Substitutions in a minibinder against a Pseudomonadota metal-binding protein

The target is a metal-binding protein from Pseudomonadota, or possibly one domain of it.

Target sequence: MSTEILVCVLCRPADLPREHPRPGRALLEAVENMALRDGLSFPIRAVECMSGCNRHCTVSLQAHEKFTYMFGDLAADETSAEQILVCAQLHQNSADGLISRDLRPERLRQGILARIPSISLKPIG

Starting binder sequence: GLKRFRVRALKEPGMITVFQNARLLGEEPDPDEPGVVTLYVEALSEFIARYDVKTQVDEILEWEEIQ

Folding the sequences together gives this model.
Amino acid sequence: MSTEILVCVLCRPADLPREHPRPGRALLEAVENMALRDGLSFPIRAVECMSGCNRHCTVSLQAHEKFTYMFGDLAADETSAEQILVCAQLHQNSADGLISRDLRPERLRQGILARIPSISLKPIG
Amino acid sequence: GLKRFRVRALKEPGMITVFQNARLLGEEPDPDEPGVVTLYVEALSEFIARYDVKTQVDEILEWEEIQ
Repeated sequence: MSTEILVCVLCRPADLPREHPRPGRALLEAVENMALRDGLSFPIRAVECMSGCNRHCTVSLQAHEKFTYMFGDLAADETSAEQILVCAQLHQNSADGLISRDLRPERLRQGILARIPSISLKPIG
Repeated sequence: GLKRFRVRALKEPGMITVFQNARLLGEEPDPDEPGVVTLYVEALSEFIARYDVKTQVDEILEWEEIQ
């Protein structure tokens, strides 16, 4: 199941002048450029809001029948973009989408806003 | 019967706790240990409670069934 990467592109720090680019747009472009450079074929989507604006930049990883991760406190730079792509590969290779803390890249070891069960998961028991 | 559990665990601060099958009755940060929470969980079985808790925490520190 291919992991989809969702990047919030509308969140803006309260102190950022309107004429400056939004950090999430810059992060989206960094992720897209790096995926192209490295031949990675993850679906990458701009989303307008994931209700994490006070924890910008925010990114979600989701796939059919897998837990969805929502991360915040990411920076609009190449290091975050690279680590998002590493984490997307880990998510894609995980049967249920869960990724242990020790396996996640440094910037994604903390700052988790939510781990959401897939709608398709059936109750156990 | 439903069973109830008191669970101490390491959990990402500020992360929302979302259970699939168990019911979260309460969540309290530990006043003395940052990153530690106490979860009060209700579920049909310990197996169900543990499954949901392990999807939301980094490490279970203590597990106790309560009345």

All structures and outcomes here are computed rather than measured, and real binding may differ.

1. F47Y is predicted to impair binding relative to the starting design, which serves as the baseline. Phe47, in the binder's helix, rests against target Ile124, whereas the tyrosine mutant has no reliably placed complex. The added hydroxyl may be awkward beside a nonpolar partner, but no new contacts are available to confirm this.

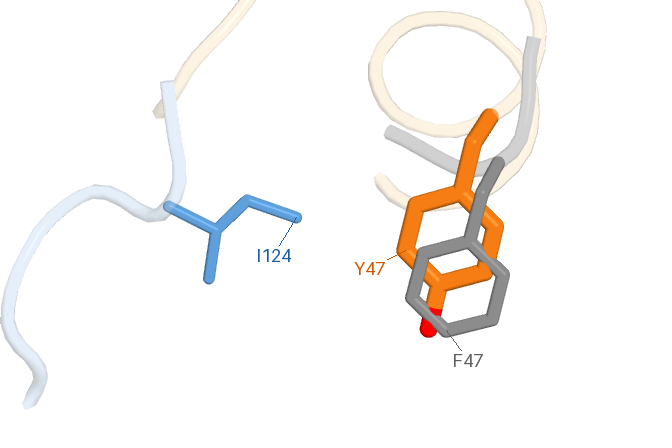
F47Y beside target Ile124, with the old side chain in gray, the new one in orange and target residues in blue. Only one of the repeated predictions is pictured each time, with dashes for its possible hydrogen bonds; the discussion ignores those that don't recur across predictions.

2. With Q20I/Q56E/D58E, the modelled interface deteriorates. In the baseline, binder Gln20 lies against target Pro117 and Leu121 and hydrogen-bonds to the Lys122 backbone. Binder Gln56 and Asp58 both hold target Arg115, through hydrogen bonds and a salt bridge respectively. The mutant's position on the target is uncertain, and the loss cannot be assigned to any one substitution.

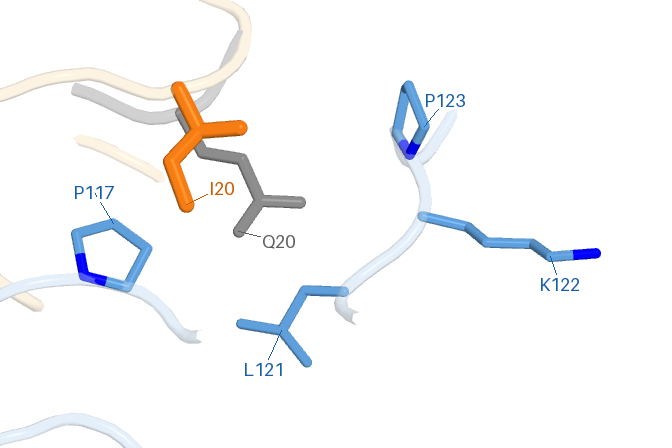
Q20I laid onto the earlier design's pose, with target Pro117, Leu121, Lys122 and Pro123.

3. E12Y is predicted to diminish binding. Glu12, in a binder loop, lies along the target stretch from Gln110 to Ile112 and hydrogen-bonds to the backbone of Gly111. Tyrosine replaces a flexible acid with a bulky neutral ring, which may suit this site poorly. No dependable binding arrangement emerges for the mutant.

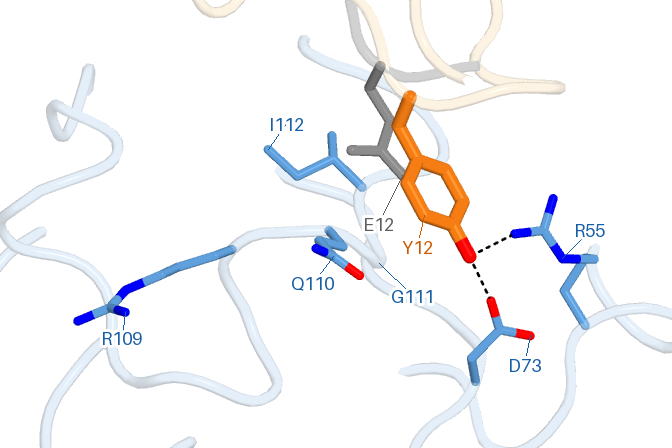
E12Y with target Arg55, Asp73 and Arg109 through Ile112.

4. I16M leaves predicted binding about the same, and the baseline is retained. Ile16, in the same binder loop, forms a backbone-to-backbone hydrogen bond with Leu113 on a target strand, and methionine preserves it. Because the bond uses main-chain atoms, exchanging one nonpolar side chain for another plausibly matters little.

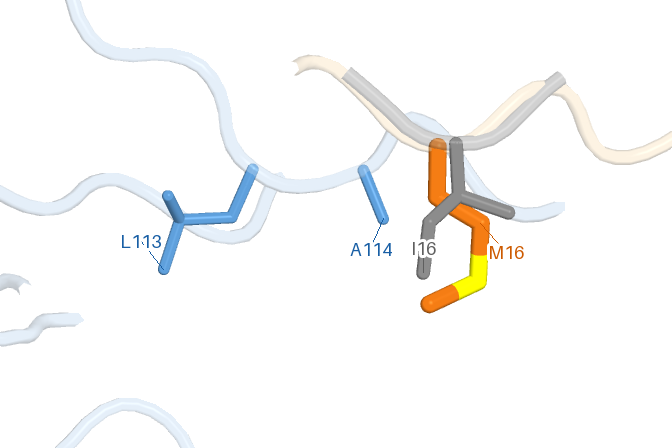
I16M beside target Leu113 and Ala114.

5. I16H is predicted to impair binding. Histidine has the same backbone atoms to offer target Leu113, yet the mutant cannot be placed with confidence. Given that methionine is tolerated, the polar, rigid ring seems the likely difficulty. A residue that binds through its backbone can still have side-chain requirements.

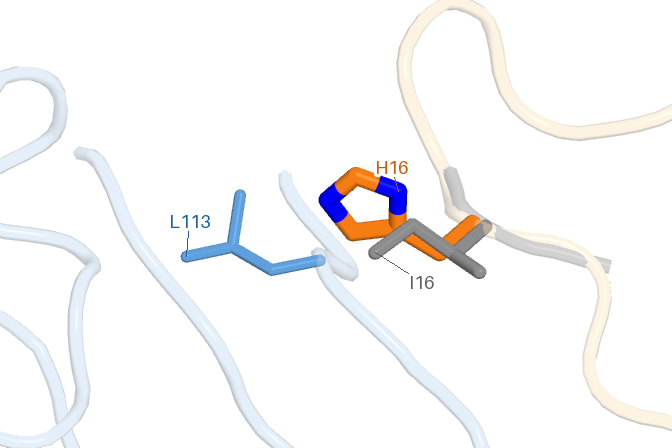
I16H beside target Leu113.

6. The modelled interface is essentially unchanged in quality by Q20L, so the baseline stays. Leucine in this binder loop gives up the hydrogen bond to the target's Lys122 backbone, keeps contact with Pro117 and Leu121, and reaches Pro123. Binder Ile16 also settles against target Ala114. Added nonpolar contact may roughly offset the lost bond.

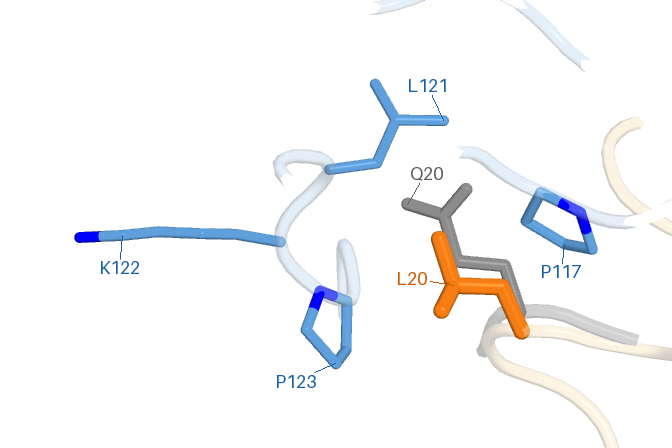
Q20L with target Pro117, Leu121, Lys122 and Pro123.

7. M15L is predicted to diminish binding. In the baseline, Met15 extends from the binder loop to target Ile112, Leu113 and Arg115, while the leucine mutant finds no convincing fit. Both side chains are hydrophobic and similar in size, so shape is the more likely cause, with leucine's branch perhaps harder to accommodate.

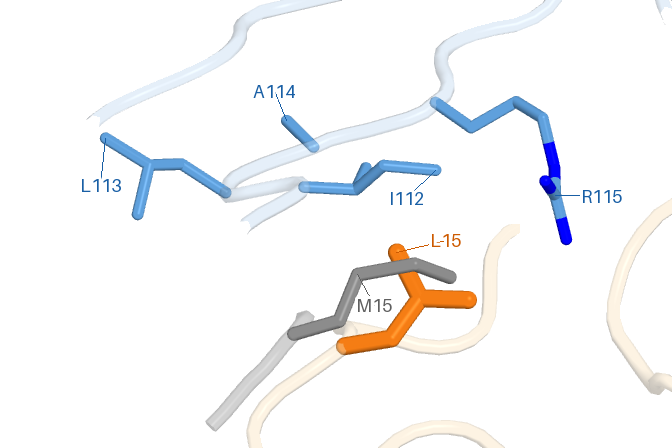
M15L with target Ile112, Leu113, Ala114 and Arg115.

8. M15Y/F47S/Y51N is predicted to improve binding and becomes the baseline. The binder shifts on the target. Tyr15 keeps contact with target Leu113, adds a backbone hydrogen bond to it, and meets Arg55 and Met70 in place of Ile112 and Arg115. In the binder's helix, Phe47 and Tyr51 both lean on target Ile124 before the change, whereas Ser47 and Asn51 make no lasting target contact.

Elsewhere, binder Glu12 loses its hydrogen bond to target Gly111, and Asp58, on a binder strand, gains salt bridges to target Arg101 and Arg104. Better charge pairing may outweigh the lost aromatic packing, although no single substitution can be credited.

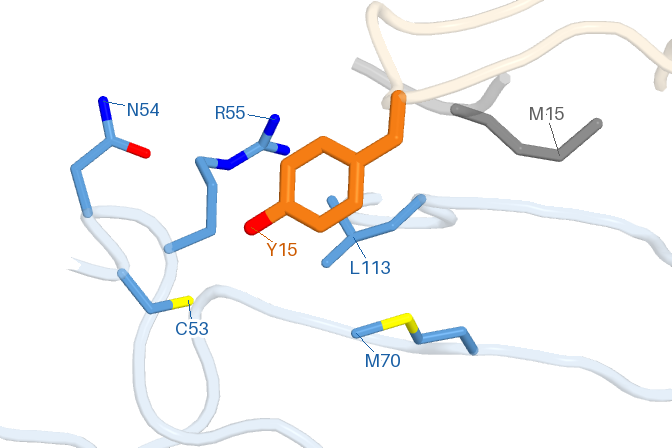
M15Y with the old binder laid onto the new pose, showing target Cys53, Asn54, Arg55, Met70 and Leu113.

9. V18I/Q20F/V57A is predicted to impair binding severely. Binder loop residues Val18 and Gln20 both contact target Pro117 in the baseline, while binder Val57 only grazes target Arg115. The mutant has no trustworthy placement. Enlarging both residues beside the proline could crowd it, but this mutant cannot separate that effect from the change at position 57.

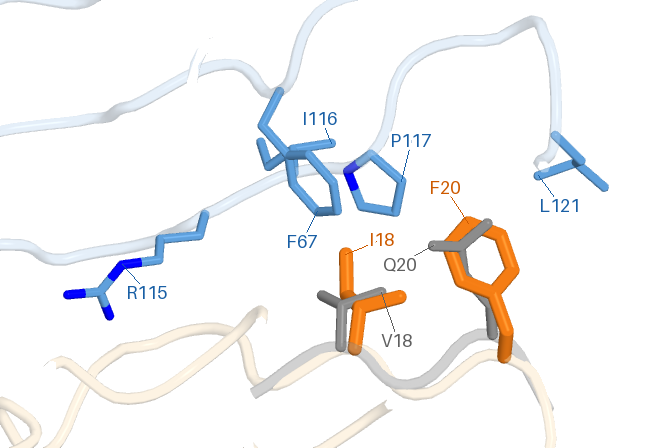
Q20F and V18I with target Phe67, Arg115, Ile116, Pro117 and Leu121.

10. The modelled interface deteriorates sharply with T55I. Thr55, in the binder's helix, sits against target Phe67 and Leu98. Isoleucine might seem a natural match for these hydrophobic partners, yet it leaves the complex poorly defined. The site may lack room for the larger side chain, or the threonine hydroxyl may help maintain the binder's local shape.

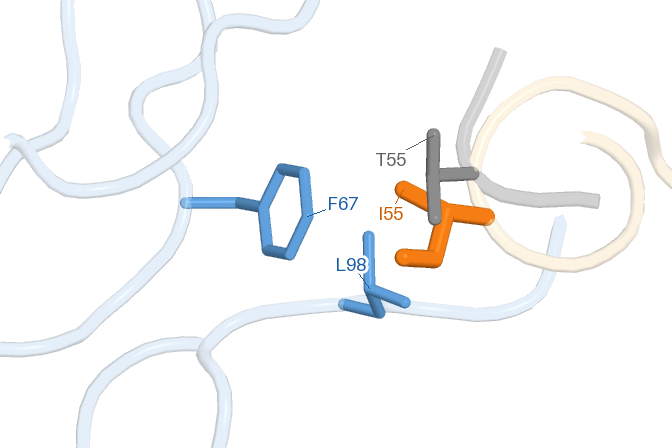
T55I against target Phe67 and Leu98.

11. P13E/Y15M/G26I is predicted to diminish binding. Binder Pro13 lightly brushes target Arg55 and Ile112, but Glu13 makes no persistent contact, and binder strand position 26 makes none before or after. Restored Met15 returns to target Ile112, Leu113 and Arg115, without tyrosine's backbone bond to Leu113.

Hydrogen bonds from binder Glu12 to target Gly111 and from binder Thr55 to target Arg115 reappear, while binder Asp58 loses its salt bridges to target Arg101 and Arg104. This resembles the starting arrangement and suggests that the salt bridges are worth more than the recovered bonds. Which substitution drives the reversal is unresolved.

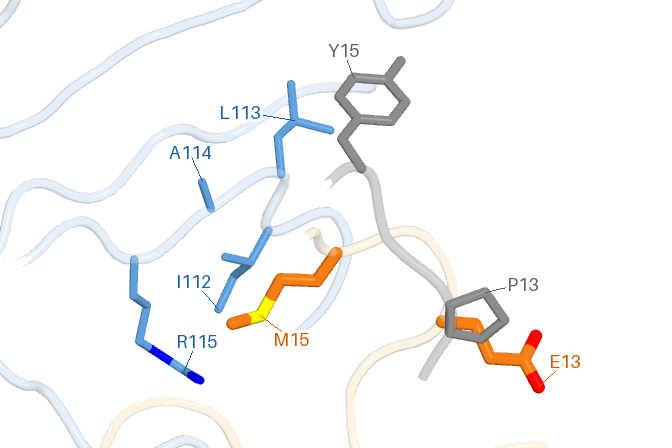
Y15M and P13E with the old binder laid onto the new pose, showing target Ile112 through Arg115.

12. P13T/Y15H/V18A is predicted to impair binding greatly, and the mutant's position on the target becomes uncertain. The substitutions remove a proline that restrains the binder loop, replace the tyrosine lying against target Arg55, Met70 and Leu113, and shorten the valine that meets target Pro117. Any of these could contribute.

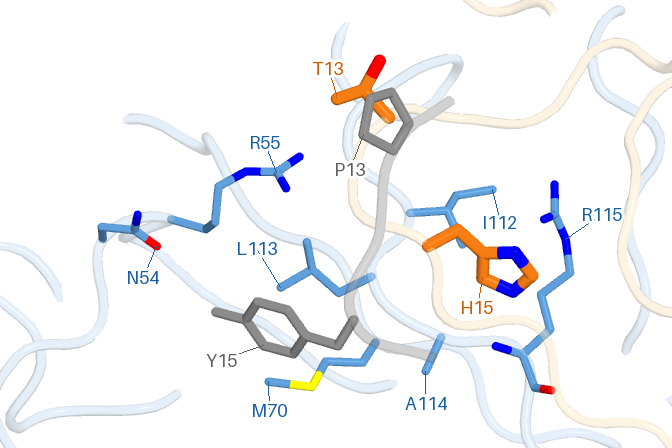
Y15H and P13T laid onto the earlier design's pose, with target Asn54, Arg55, Met70 and Ile112 through Arg115.

13. I16V makes no appreciable difference to predicted binding and is not carried forward. In place of isoleucine's backbone hydrogen bond to target Leu113, valine makes only glancing contact with Leu113 and Ala114. The backbone of binder Pro13 gains a hydrogen bond to target Arg55, which may compensate. As with methionine, a nonpolar replacement is tolerated here.

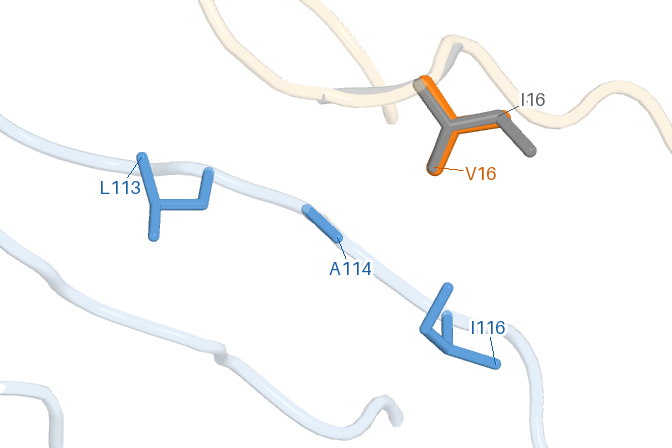
I16V beside target Leu113, Ala114 and Ile116.

14. A large deterioration of the modelled interface follows E12S. Binder Glu12 only rests against target Gln110 in this baseline, yet the serine mutant has no reliable placement. That modest contact does not explain the size of the loss. Since tyrosine also fares poorly here, the negative charge may matter on this arginine-rich target surface.

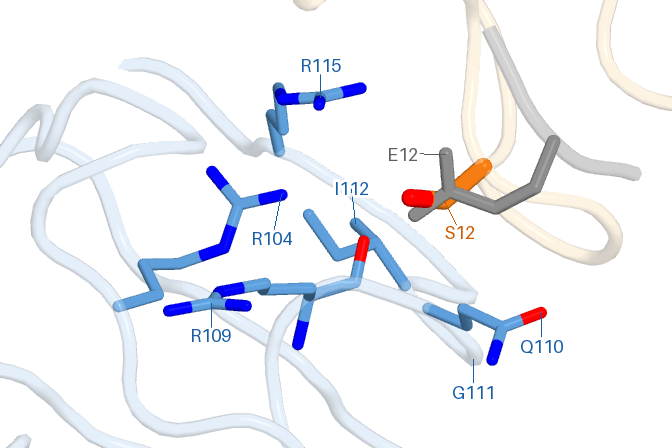
E12S laid onto the earlier design's pose, with target Arg104, Arg109 through Ile112, and Arg115.

15. Y15A is predicted to boost binding, and this mutant becomes the baseline. Alanine keeps a contact with target Leu113 but gives up the backbone bond to it, along with the contacts to Arg55 and Met70. Binder Glu12 leaves target Gln110, forms a salt bridge with Arg55 and recovers its hydrogen bond to the Gly111 backbone. It also comes close to the like-charged target Asp73. Removing the ring may free Arg55 to pair with the acid, so the benefit seems to arise through a neighboring residue.

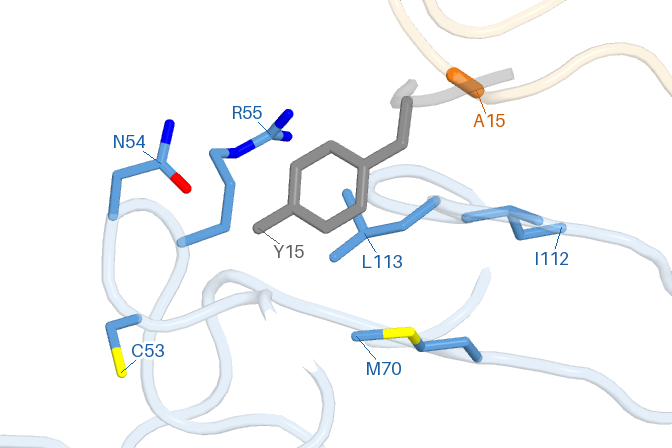
Y15A with target Cys53, Asn54, Arg55, Met70, Ile112 and Leu113.

16. The modelled interface improves with E12D, which is carried into the baseline. Binder Asp12 retains the salt bridge to target Arg55 and remains near Asp73, but loses the hydrogen bond to Gly111. The contacts alone do not account for the gain. The shorter acid may pay less in lost flexibility when it pairs with arginine, while keeping the charge that tyrosine and serine lack.

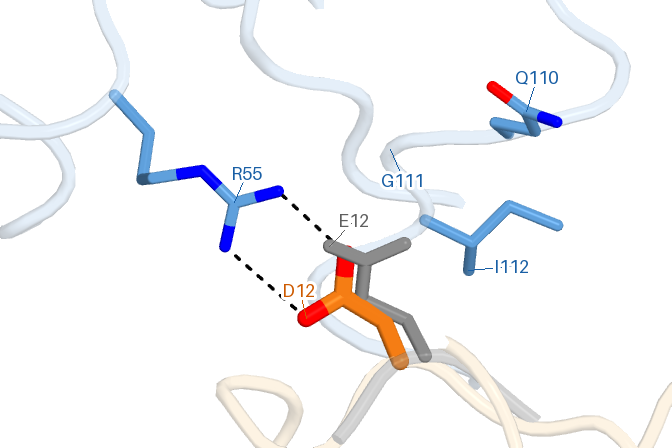
E12D with target Arg55, Gln110, Gly111 and Ile112.

17. V57A is predicted to improve binding and is kept. Valine and alanine at this binder loop position both make only marginal contact with target Arg115, so the contacts offer no explanation. A smaller side chain may ease the fit of its binder neighbors, Gln56 and Asp58. The result suggests that the loss with V18I/Q20F/V57A arises at position 18 or 20, although the baseline differs.

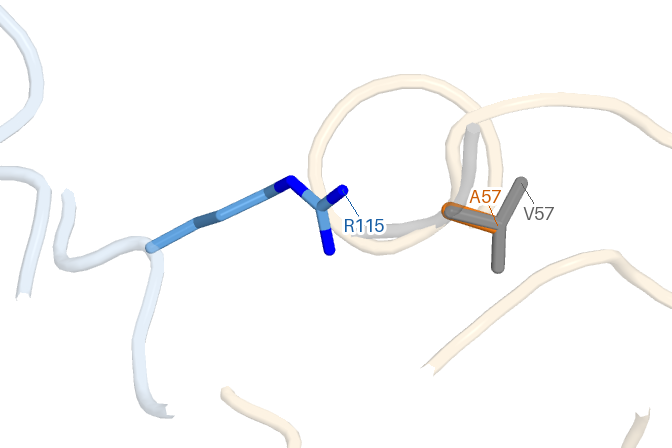
V57A beside target Arg115.

The best design overall is this last mutant, which carries E12D/M15A/F47S/Y51N/V57A relative to the start. It is predicted to bind far better than the starting design, with a confidently modelled interface.

Final binder sequence: GLKRFRVRALKDPGAITVFQNARLLGEEPDPDEPGVVTLYVEALSESIARNDVKTQADEILEWEEIQ

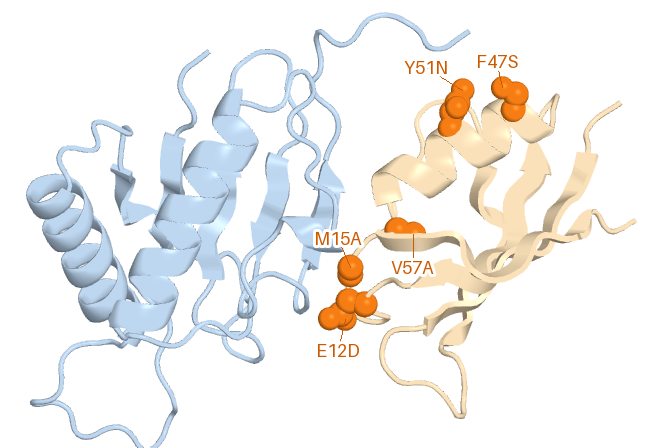
The whole final complex, with the target in pale blue, the binder in pale orange and side chains that differ from the start as orange spheres.

The predictions favor a binder that meets the target's arginines with acidic side chains. Binder Asp58 pairs with target Arg101, Arg104 and Arg115, supported by hydrogen bonds from binder Gln56 to Arg115. Binder position 12 pairs with target Arg55 despite the nearby Asp73, and aspartate is preferred to glutamate there. Alanine is favored at binder positions 15 and 57, each near one of these acids.

The nonpolar contacts appear to need modest side chains. Binder Ala15 touches target Leu113, while binder Ile16 bonds to the Leu113 backbone and lies against Ala114. Methionine and valine are tolerated at position 16. Binder Val18 and Gln20 cover target Pro117, with leucine an acceptable alternative at position 20 in the starting design, and binder Thr55 fits against target Phe67 and Leu98. Aromatic packing on target Ile124 appears dispensable in the shifted arrangement.

The predictions argue against tyrosine or serine at binder position 12, histidine at 16 and isoleucine at 55, and, in the starting arrangement, against leucine at 15 and tyrosine at 47. Changes around target Pro117 that involve binder Val18, or put isoleucine or phenylalanine at binder position 20, also warrant caution, though they are tested only alongside other substitutions.